# Side-chain substitutions in a minibinder for FlgC

The target is the flagellar basal-body rod protein FlgC from Gammaproteobacteria.

Target sequence: MSMIDGINAAASGMIAQAQRLNLISSNIANANTVSSSEKESFKALVPVFKTMNSGDAQGVVVTKIIKSAAPSKAMYAPNNPLADSNGYVYGSNVDNNEMAADLISAQASYATDVKVLKILNELRDSTIKAMNN

Starting binder sequence: DDDDDDDDEEEKKEEMKKLMLKLVENQQENQKLNDDFEKSIIDAIEEGDIEKLAEKAEKEEGEILEEMEEKEKENQELIKKLKKLIEEQQ

Structure prediction before any mutation:
């Protein structure tokens, strides 16, 4: 594995986690939104990952984004302008504990990729200094 | 008095949301730093300039990675708080 292949593999993992973070951010931002029907309610976005082999390097990619099938909460709020004829509004199906668990998992993967890039950068810097002396 | 119990749960949900949004913000800032790092590496490789690649490794990549590590340490503290809140709900 070349040094450049190692850097590209680590960066590929960081790209996949960045896509995951964008979806988590969207889910958190929409977690408390309400709508006038369950069909129109916000559904949590869930990435599907796969490993991808490219030569000697192993990367991870988001292959598709799906919507969570969990039902949205119906809430009685007859004074809300979005309430339906029965007095109900519909929240998202975003689960805060699931989002927290996803963030913890995403952070652990990201922390590993940062360590790999730091080690590669230190090795390159040390190699360059040895050449110049 | 039912409102008191609901207020405590709503306070915990709001604290969780604040922690999660700060975590995401820090992770997204790290993503931007990584995008800048990746672009500088690709540019140096395409130019075939070993001295430019060495310069970027010493100046930009080191500083970028150090900032990313600092945000990583902050996020570990936020995760401890978040895990504690999750455990209190069980």
């Amino acid at each position: 594995m070349s040094m450049i292949d190692g850097i590209n593999a680590a960066a590929s993992g960081m790209i996949a986690q960045a896509q995951r973070l964008n979806l988590i951010s969207s889910n958190i931002a929409n977690a408390n939104t309400v709508s006038s029907s369950e069909k129109e309610s916000f559904k949590a976005l869930v990435p599907v990952f796969k490993t991808m082999n490219s030569g000697d390097a192993q990367g991870v990619v988001v292959t598709k984004i799906i919507k969570s099938a969990a039902p949205s909460k119906a809430m009685y709020a007859p004074n809300n302008p979005l309430a339906d004829s029965n007095g109900y509004v519909y929240g998202s199906n975003v689960d805060n504990n699931e989002m927290a668990a996803d963030l913890i998992s995403a952070q652990a993967s990201y922390a590993t990729d940062v360590k790999v890039l730091k080690i590669l950068n230190e090795l390159r810097d040390s190699t360059i200094k040895a050449m110049n002396n | 008095d039912d409102d008191d119990d609901d207020d405590d749960e709503e306070e915990k949900k709001e604290e969780m949301k604040k922690l999660m949004l700060k975590l995401v913000e820090n992770q997204q800032e790290n993503q931007k730093l990584n995008d800048d790092f990746e672009k500088s590496i690709i540019d140096a490789i395409e130019e075939g300039d070993i001295e430019k690649l060495a310069e970027k490794a010493e100046k930009e990549e080191g500083e970028i990675l150090e900032e990313m590590e600092e945000k990583e340490k902050e996020n570990q503290e936020l995760i401890k708080k978040l895990k504690k809140l999750i455990e209190e709900q069980q």

All structures and binding changes described here are computed predictions, not laboratory measurements.

## L65E

With L65E, in the binder's second helix, predicted binding holds steady. The leucine rests against target K118, whereas the glutamate finds no lasting partner despite its complementary charge. Binder E69 also loses its salt bridge to that lysine, suggesting that these contacts contribute little. The starting design remains the parent sequence.

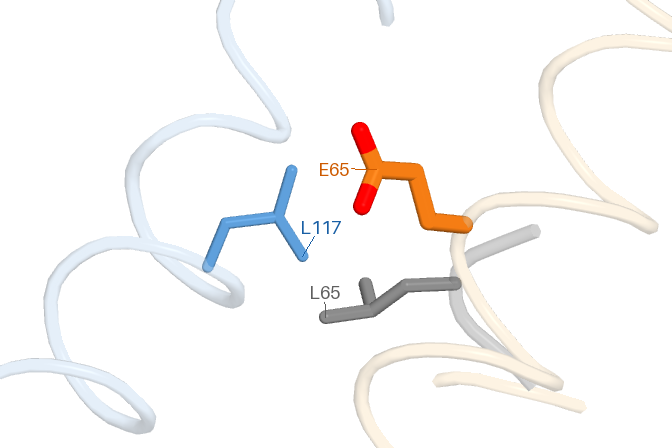
L65E near target L117, with the old binder overlaid on the new pose; the old side chain is gray, the new one orange and target residues blue. In every panel, a dashed line is a polar contact in that particular model; only those that persist from model to model count as bonds in the text.

## Q31F

The binder with Q31F, in the first helix, is expected to bind about as avidly as the parent sequence. Glutamine lies against target A18, while the larger phenylalanine reaches target M14, Q17, L21 and Y110. Wider contact does not necessarily mean a better fit, and the substitution is not kept.

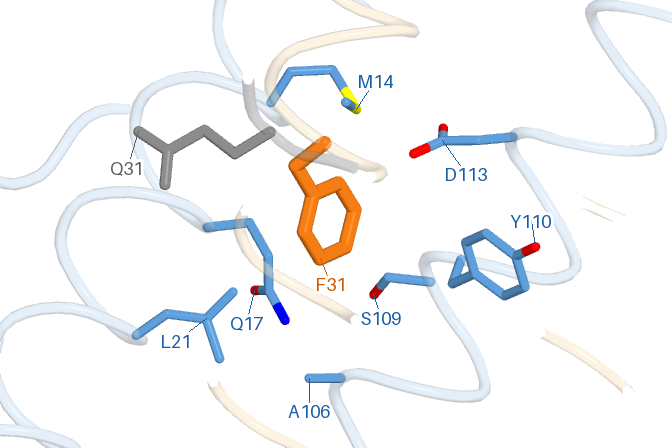
Q31F with target M14, Q17, L21 and Y110.

## Q31N

Q31N likewise leaves modelled binding much as it was. Asparagine keeps the amide group on a shorter side chain and still touches target A18, so little changes at the interface. The parent sequence stands.

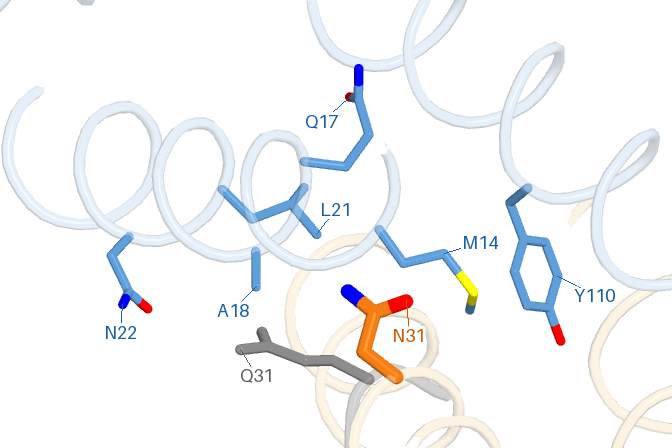
Q31N with target M14, Q17, A18 and L21.

## L23K

With L23K, predicted binding drops. The leucine, in the first helix, packs against target L103, and the mutant yields no reliable pose in which to examine the lysine. A likely explanation is the cost of placing a charge against a nonpolar surface. Leucine stays.

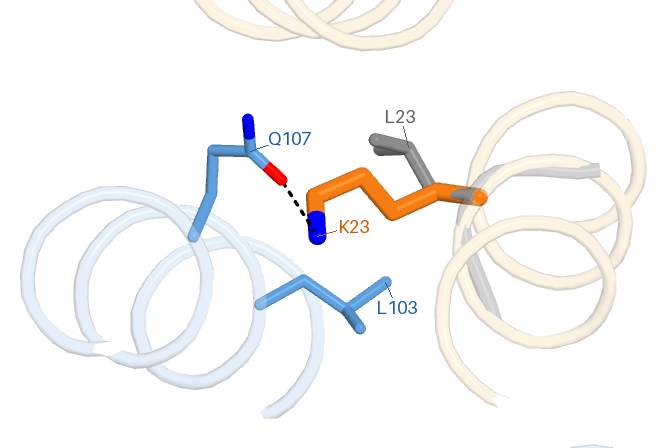
L23K with target L103 and Q107.

## Q31I

The binder with Q31I is expected to bind more avidly than the parent sequence. Isoleucine preserves the contact with target A18 and adds one with target Q17, although binder V24 loses touch with target S25. Since neither asparagine nor phenylalanine helps here, the site appears to prefer a compact, branched hydrophobic group. This mutant becomes the parent sequence.

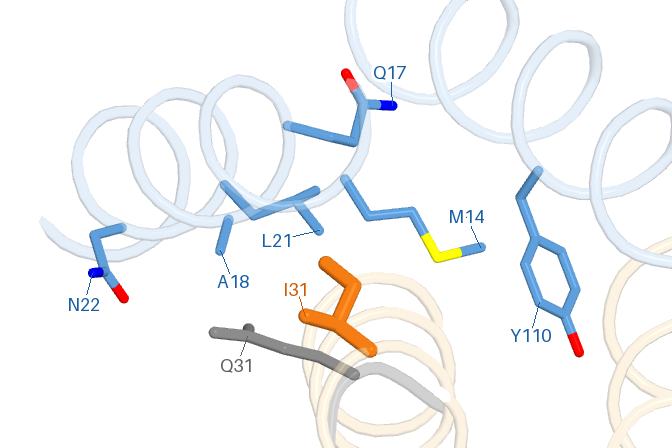
Q31I with target M14, Q17, A18 and L21.

## M20N/Q89H

The double mutant M20N/Q89H is predicted to bind far more loosely, and it cannot be placed on the target with confidence. In the parent sequence, M20 of the first helix nestles among target I28, N96, M99, A100 and L103, while Q89, at the end of the second, only grazes target N97. A short, polar asparagine in that largely hydrophobic pocket is the more plausible cause, but neither substitution is tested alone. Both are discarded.

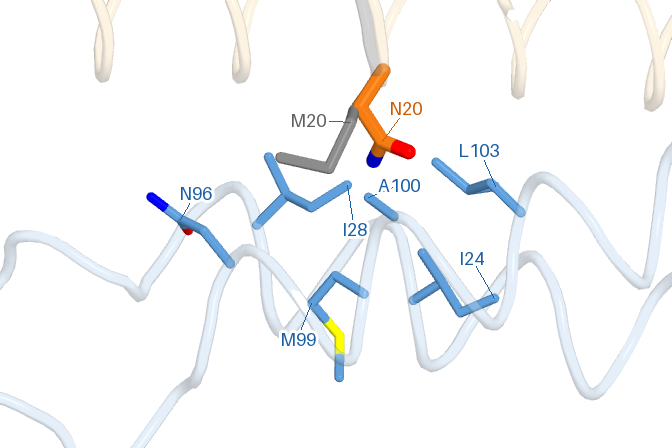
M20N among target I28, N96, M99, A100 and L103, with the mutant overlaid on the earlier design's pose.

## E72D

With E72D, in the second helix, computed binding is essentially unchanged. Glutamate lies against target Y110 and A111. The shorter aspartate keeps the Y110 contact and trades A111 for a hydrogen bond to target Q107, apparently an even exchange. The parent sequence retains glutamate.

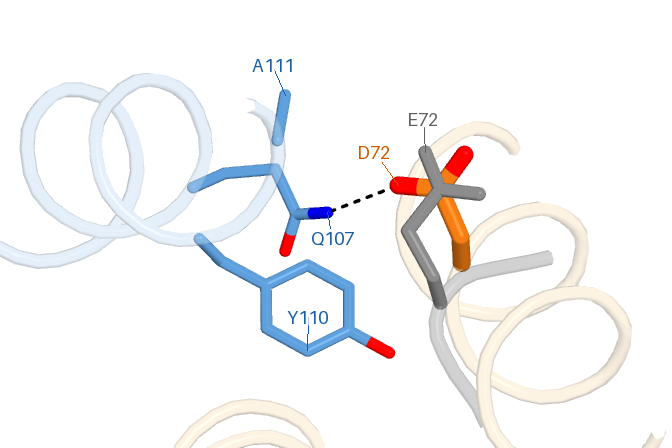
E72D with target Q107, Y110 and A111.

## K13Q/L65D

The binder with K13Q/L65D is expected to bind more avidly than the parent sequence. In the first helix, a lysine that merely brushes target N96 becomes a glutamine that hydrogen-bonds to it. In the second, a leucine lying against target L117, K118 and N121 becomes an aspartate that forms a salt bridge with K118.

Either new polar interaction could account for the gain. The neutral result for L65E does not settle the matter, because it involves a different side chain and an earlier parent sequence. Both substitutions are carried forward.

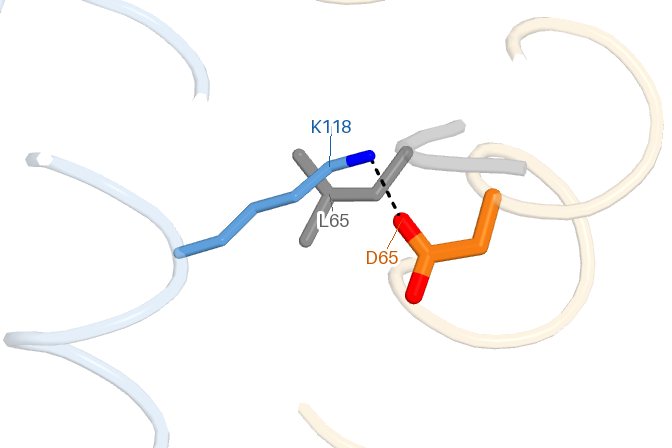
L65D with target K118, with the old binder overlaid on the new pose.

## E61A

E61A, in the second helix, loosens modelled binding. The glutamate sits near the like charge of target E122, so its removal might seem helpful, and alanine makes no persistent contact. These contacts do not explain the loss. One clue is that binder E61 forms a salt bridge with target R124 in the starting complex, an option alanine lacks. Glutamate stays.

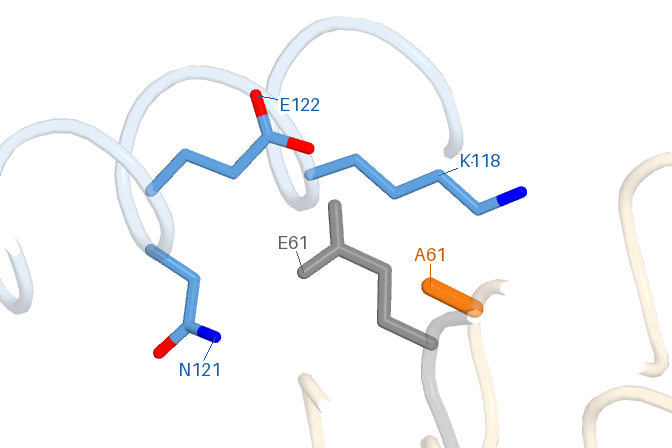
E61A with target K118, N121 and E122.

## L23T/A54M

With L23T/A54M, predicted binding falls. Both positions keep their partners: residue 23 in the first helix still touches target L103, and residue 54 in the second still touches target I128. Threonine may cover the target leucine less well, or methionine may crowd a space suited to alanine, but the effects cannot be separated. Neither substitution is kept.

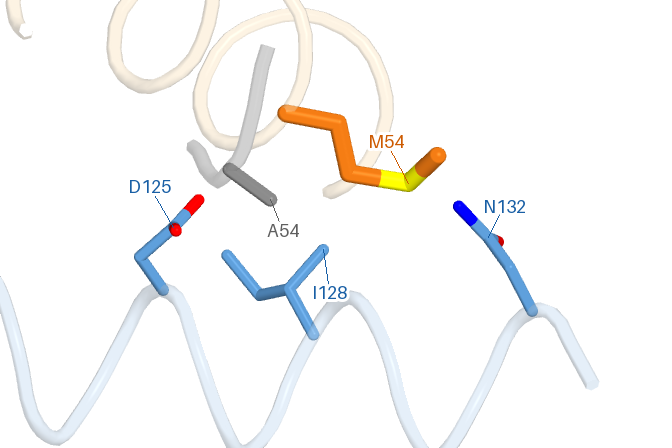
A54M with target D125, I128 and N132.

## Q28M

The binder with Q28M is expected to bind less avidly than the parent sequence. This first-helix glutamine lightly touches target N22 and S25, whereas methionine packs against target L21. The added hydrophobic contact does not account for a loss; possibly an amide is better suited to its polar neighbors on the target. The substitution is dropped.

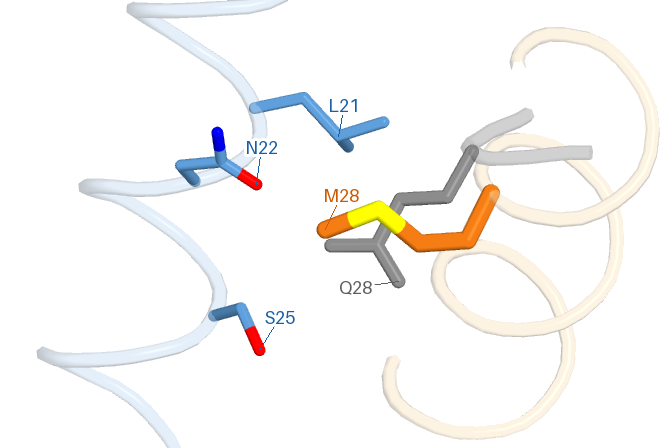
Q28M with target L21, N22 and S25.

## D35Y

D35Y, in the first helix, tightens predicted binding. Aspartate has no regular partner, while tyrosine reaches target A11 and I15, and its ring probably helps by covering this nonpolar surface. Elsewhere, binder Q27 regains a hydrogen bond to target Q107, and binder D65 loses its salt bridge to target K118. The mutant becomes the parent sequence.

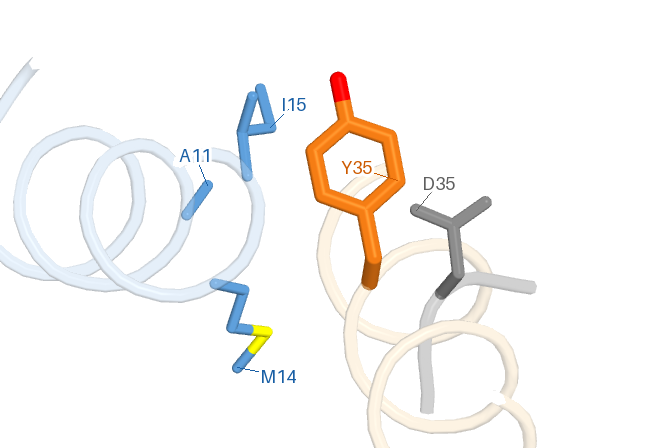
D35Y with target A11, M14 and I15.

## L21M

With L21M, in the binder's first helix, modelled binding stays level. Leucine and methionine both rest on target I28, which seems to accept either of these similarly sized hydrophobic groups. The parent sequence is unchanged.

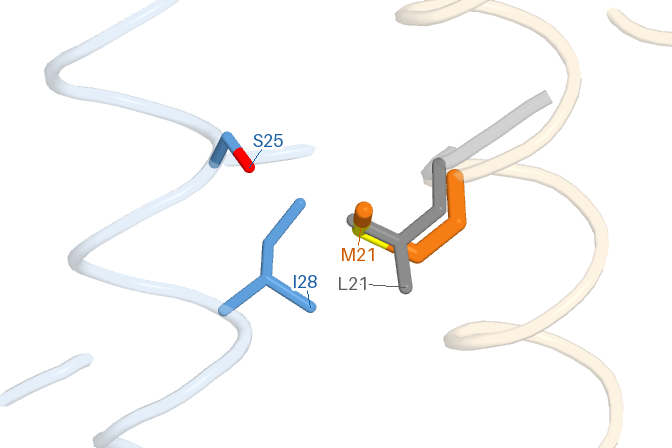
Binder substitution L21M with target S25 and I28.

## M16L

The binder with M16L is expected to bind less avidly than the parent sequence. Methionine, in the first helix, spans target N96 and N97, but leucine touches only N96. Farther along the helix, binder Y35 loses target A11 and binder E38 loses a hydrogen bond to target N121. The longer, unbranched methionine may seat the helix better, and it is retained.

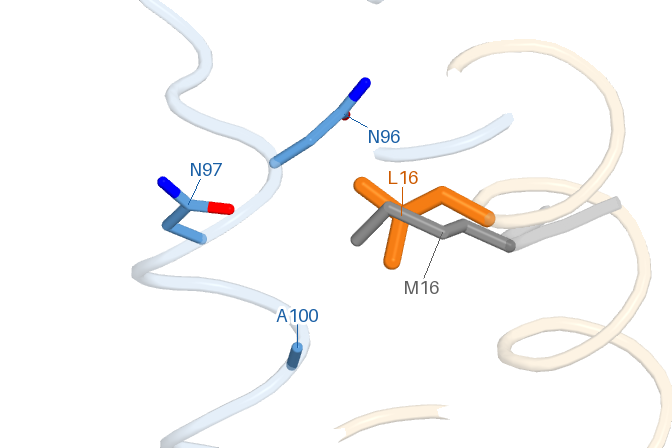
M16L with target N96, N97 and A100.

## E11K/M16L

E11K/M16L also gives looser computed binding. Residue 11, early in the binder's first helix, makes no sustained contact as either glutamate or lysine, and L16 again fails to reach target N97. Because M16L is unfavorable by itself, it probably explains this result, and the charge reversal does not rescue it. Both substitutions are set aside.

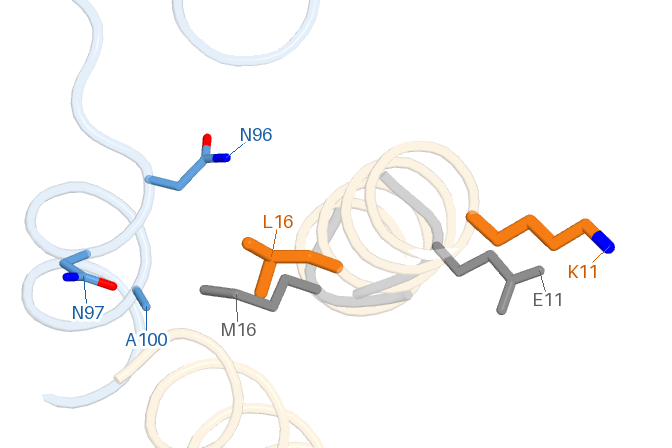
M16L in the E11K/M16L mutant, with target N96, N97 and A100.

## E72L

With E72L, predicted binding declines. In the current parent sequence, the glutamate hydrogen-bonds to target Q107; leucine cannot, and leans on target Y110 instead. Aspartate, which can make this bond, is tolerated, so the position appears to need a hydrogen-bonding group more than a particular length. Glutamate stays.

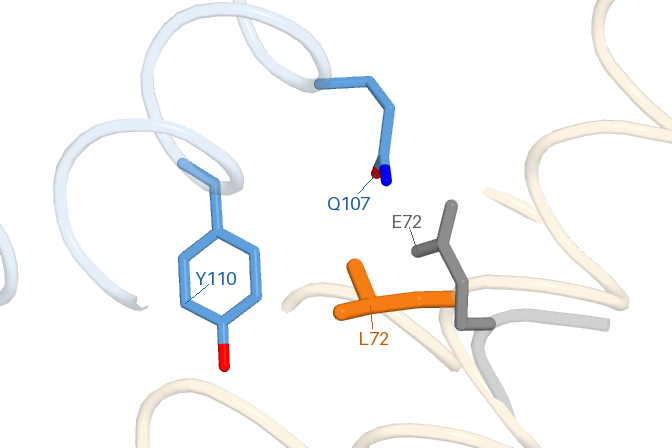
E72L with target Q107 and Y110.

## E38Q

The binder with E38Q, in the first helix, is expected to bind more avidly than the parent sequence. Glutamate touches target I7 and L117 and hydrogen-bonds to target N121, while glutamine keeps only the L117 contact. The contacts alone therefore do not explain the gain, though a neutral amide may be easier to bury beside hydrophobic residues than a carboxylate. This mutant becomes the parent sequence.

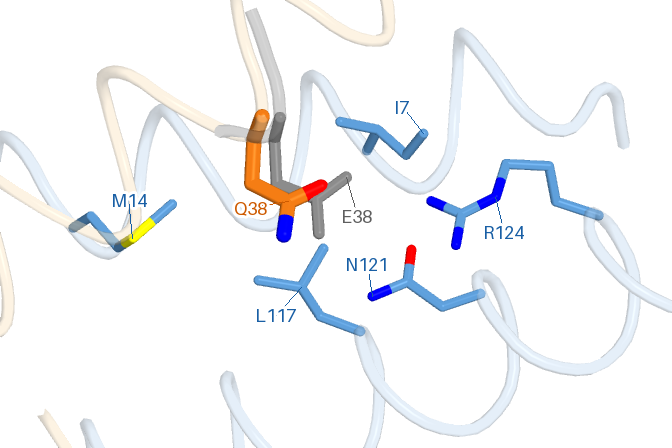
E38Q with target I7, M14, L117 and N121.

## A57L

A57L, in the second helix, leaves predicted binding about the same. Alanine just reaches target R124 and D125, and leucine packs against both as well as target N121. These partners are polar or charged and may offer little reward for extra hydrophobic bulk. The substitution is not kept.

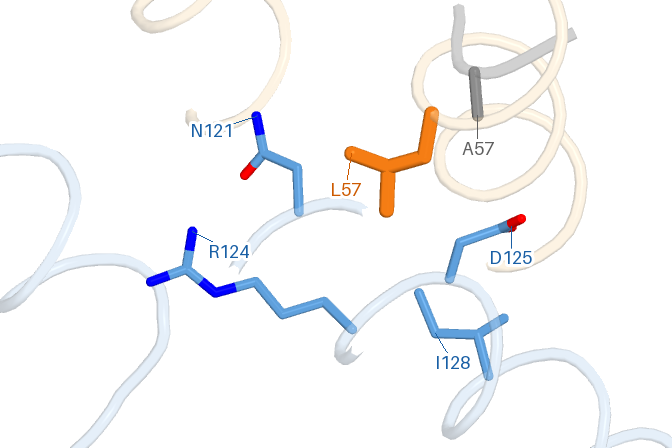
A57L with target N121, R124 and D125.

## L82M

With L82M, late in the second helix, modelled binding holds steady. Leucine skims target A100 and I104, whereas methionine settles against A100 and L103. Meanwhile, binder Q13 and M16 lose their contacts with target N96, which may offset any benefit. The parent sequence stands.

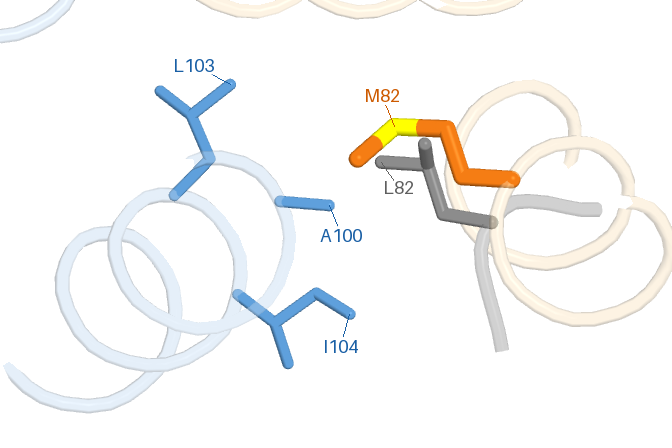
L82M with target A100, L103 and I104.

## The design with K13Q/Q31I/D35Y/E38Q/L65D

The best design carries these five substitutions. It is predicted to bind far better than the starting sequence, and its interface is modelled with confidence.

Final binder sequence: DDDDDDDDEEEKQEEMKKLMLKLVENQQENIKLNYDFQKSIIDAIEEGDIEKLAEKAEKEEGEIDEEMEEKEKENQELIKKLKKLIEEQQ

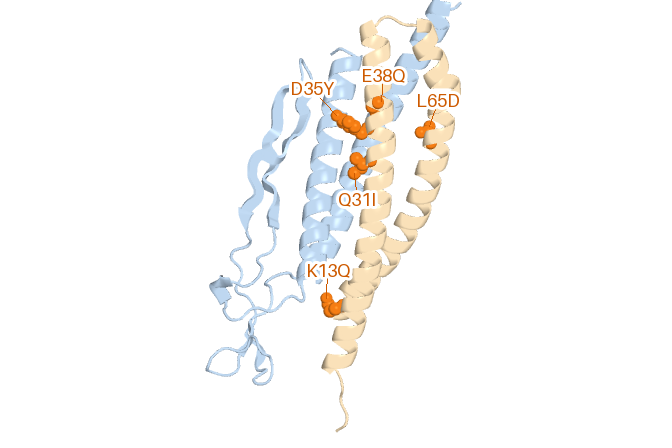
The final complex, with the target in pale blue, the binder in pale orange and side chains that differ from the start as orange spheres.

## What the target wants from a binder

The predictions favor a hydrophobic anchor on the binder's first helix. Binder M20 sits among target I28, M99, A100 and L103, supported by binder L23 and V24 against L103. Binder M16 spans target N96 and N97, and is preferred over leucine.

Farther along this helix, the favored side chains are a compact hydrophobe at 31, a tyrosine at 35 and a neutral amide at 38. In the final model, binder I31 meets target M14, Q17, A18 and Y110, binder Y35 covers target A11, M14 and I15, and binder Q38 rests on target L117.

Polar residues complete the modelled interface. Binder Q28 hydrogen-bonds to target N22 and the backbone of A18, binder E61 pairs with target R124 and N121, and binder E72 hydrogen-bonds to target Q107. Binder Q13, which bonds to target N96, and D65 are favored as a pair, although their separate contributions are unknown.

The predictions argue against lysine at binder position 23 and against replacing the polar groups at 28, 61 and 72 with nonpolar ones. Small polar residues at 20 and 23 are also suspect, though tested only in double mutants. Extra bulk, such as phenylalanine at 31 or leucine at 57, adds contact without a predicted gain in binding.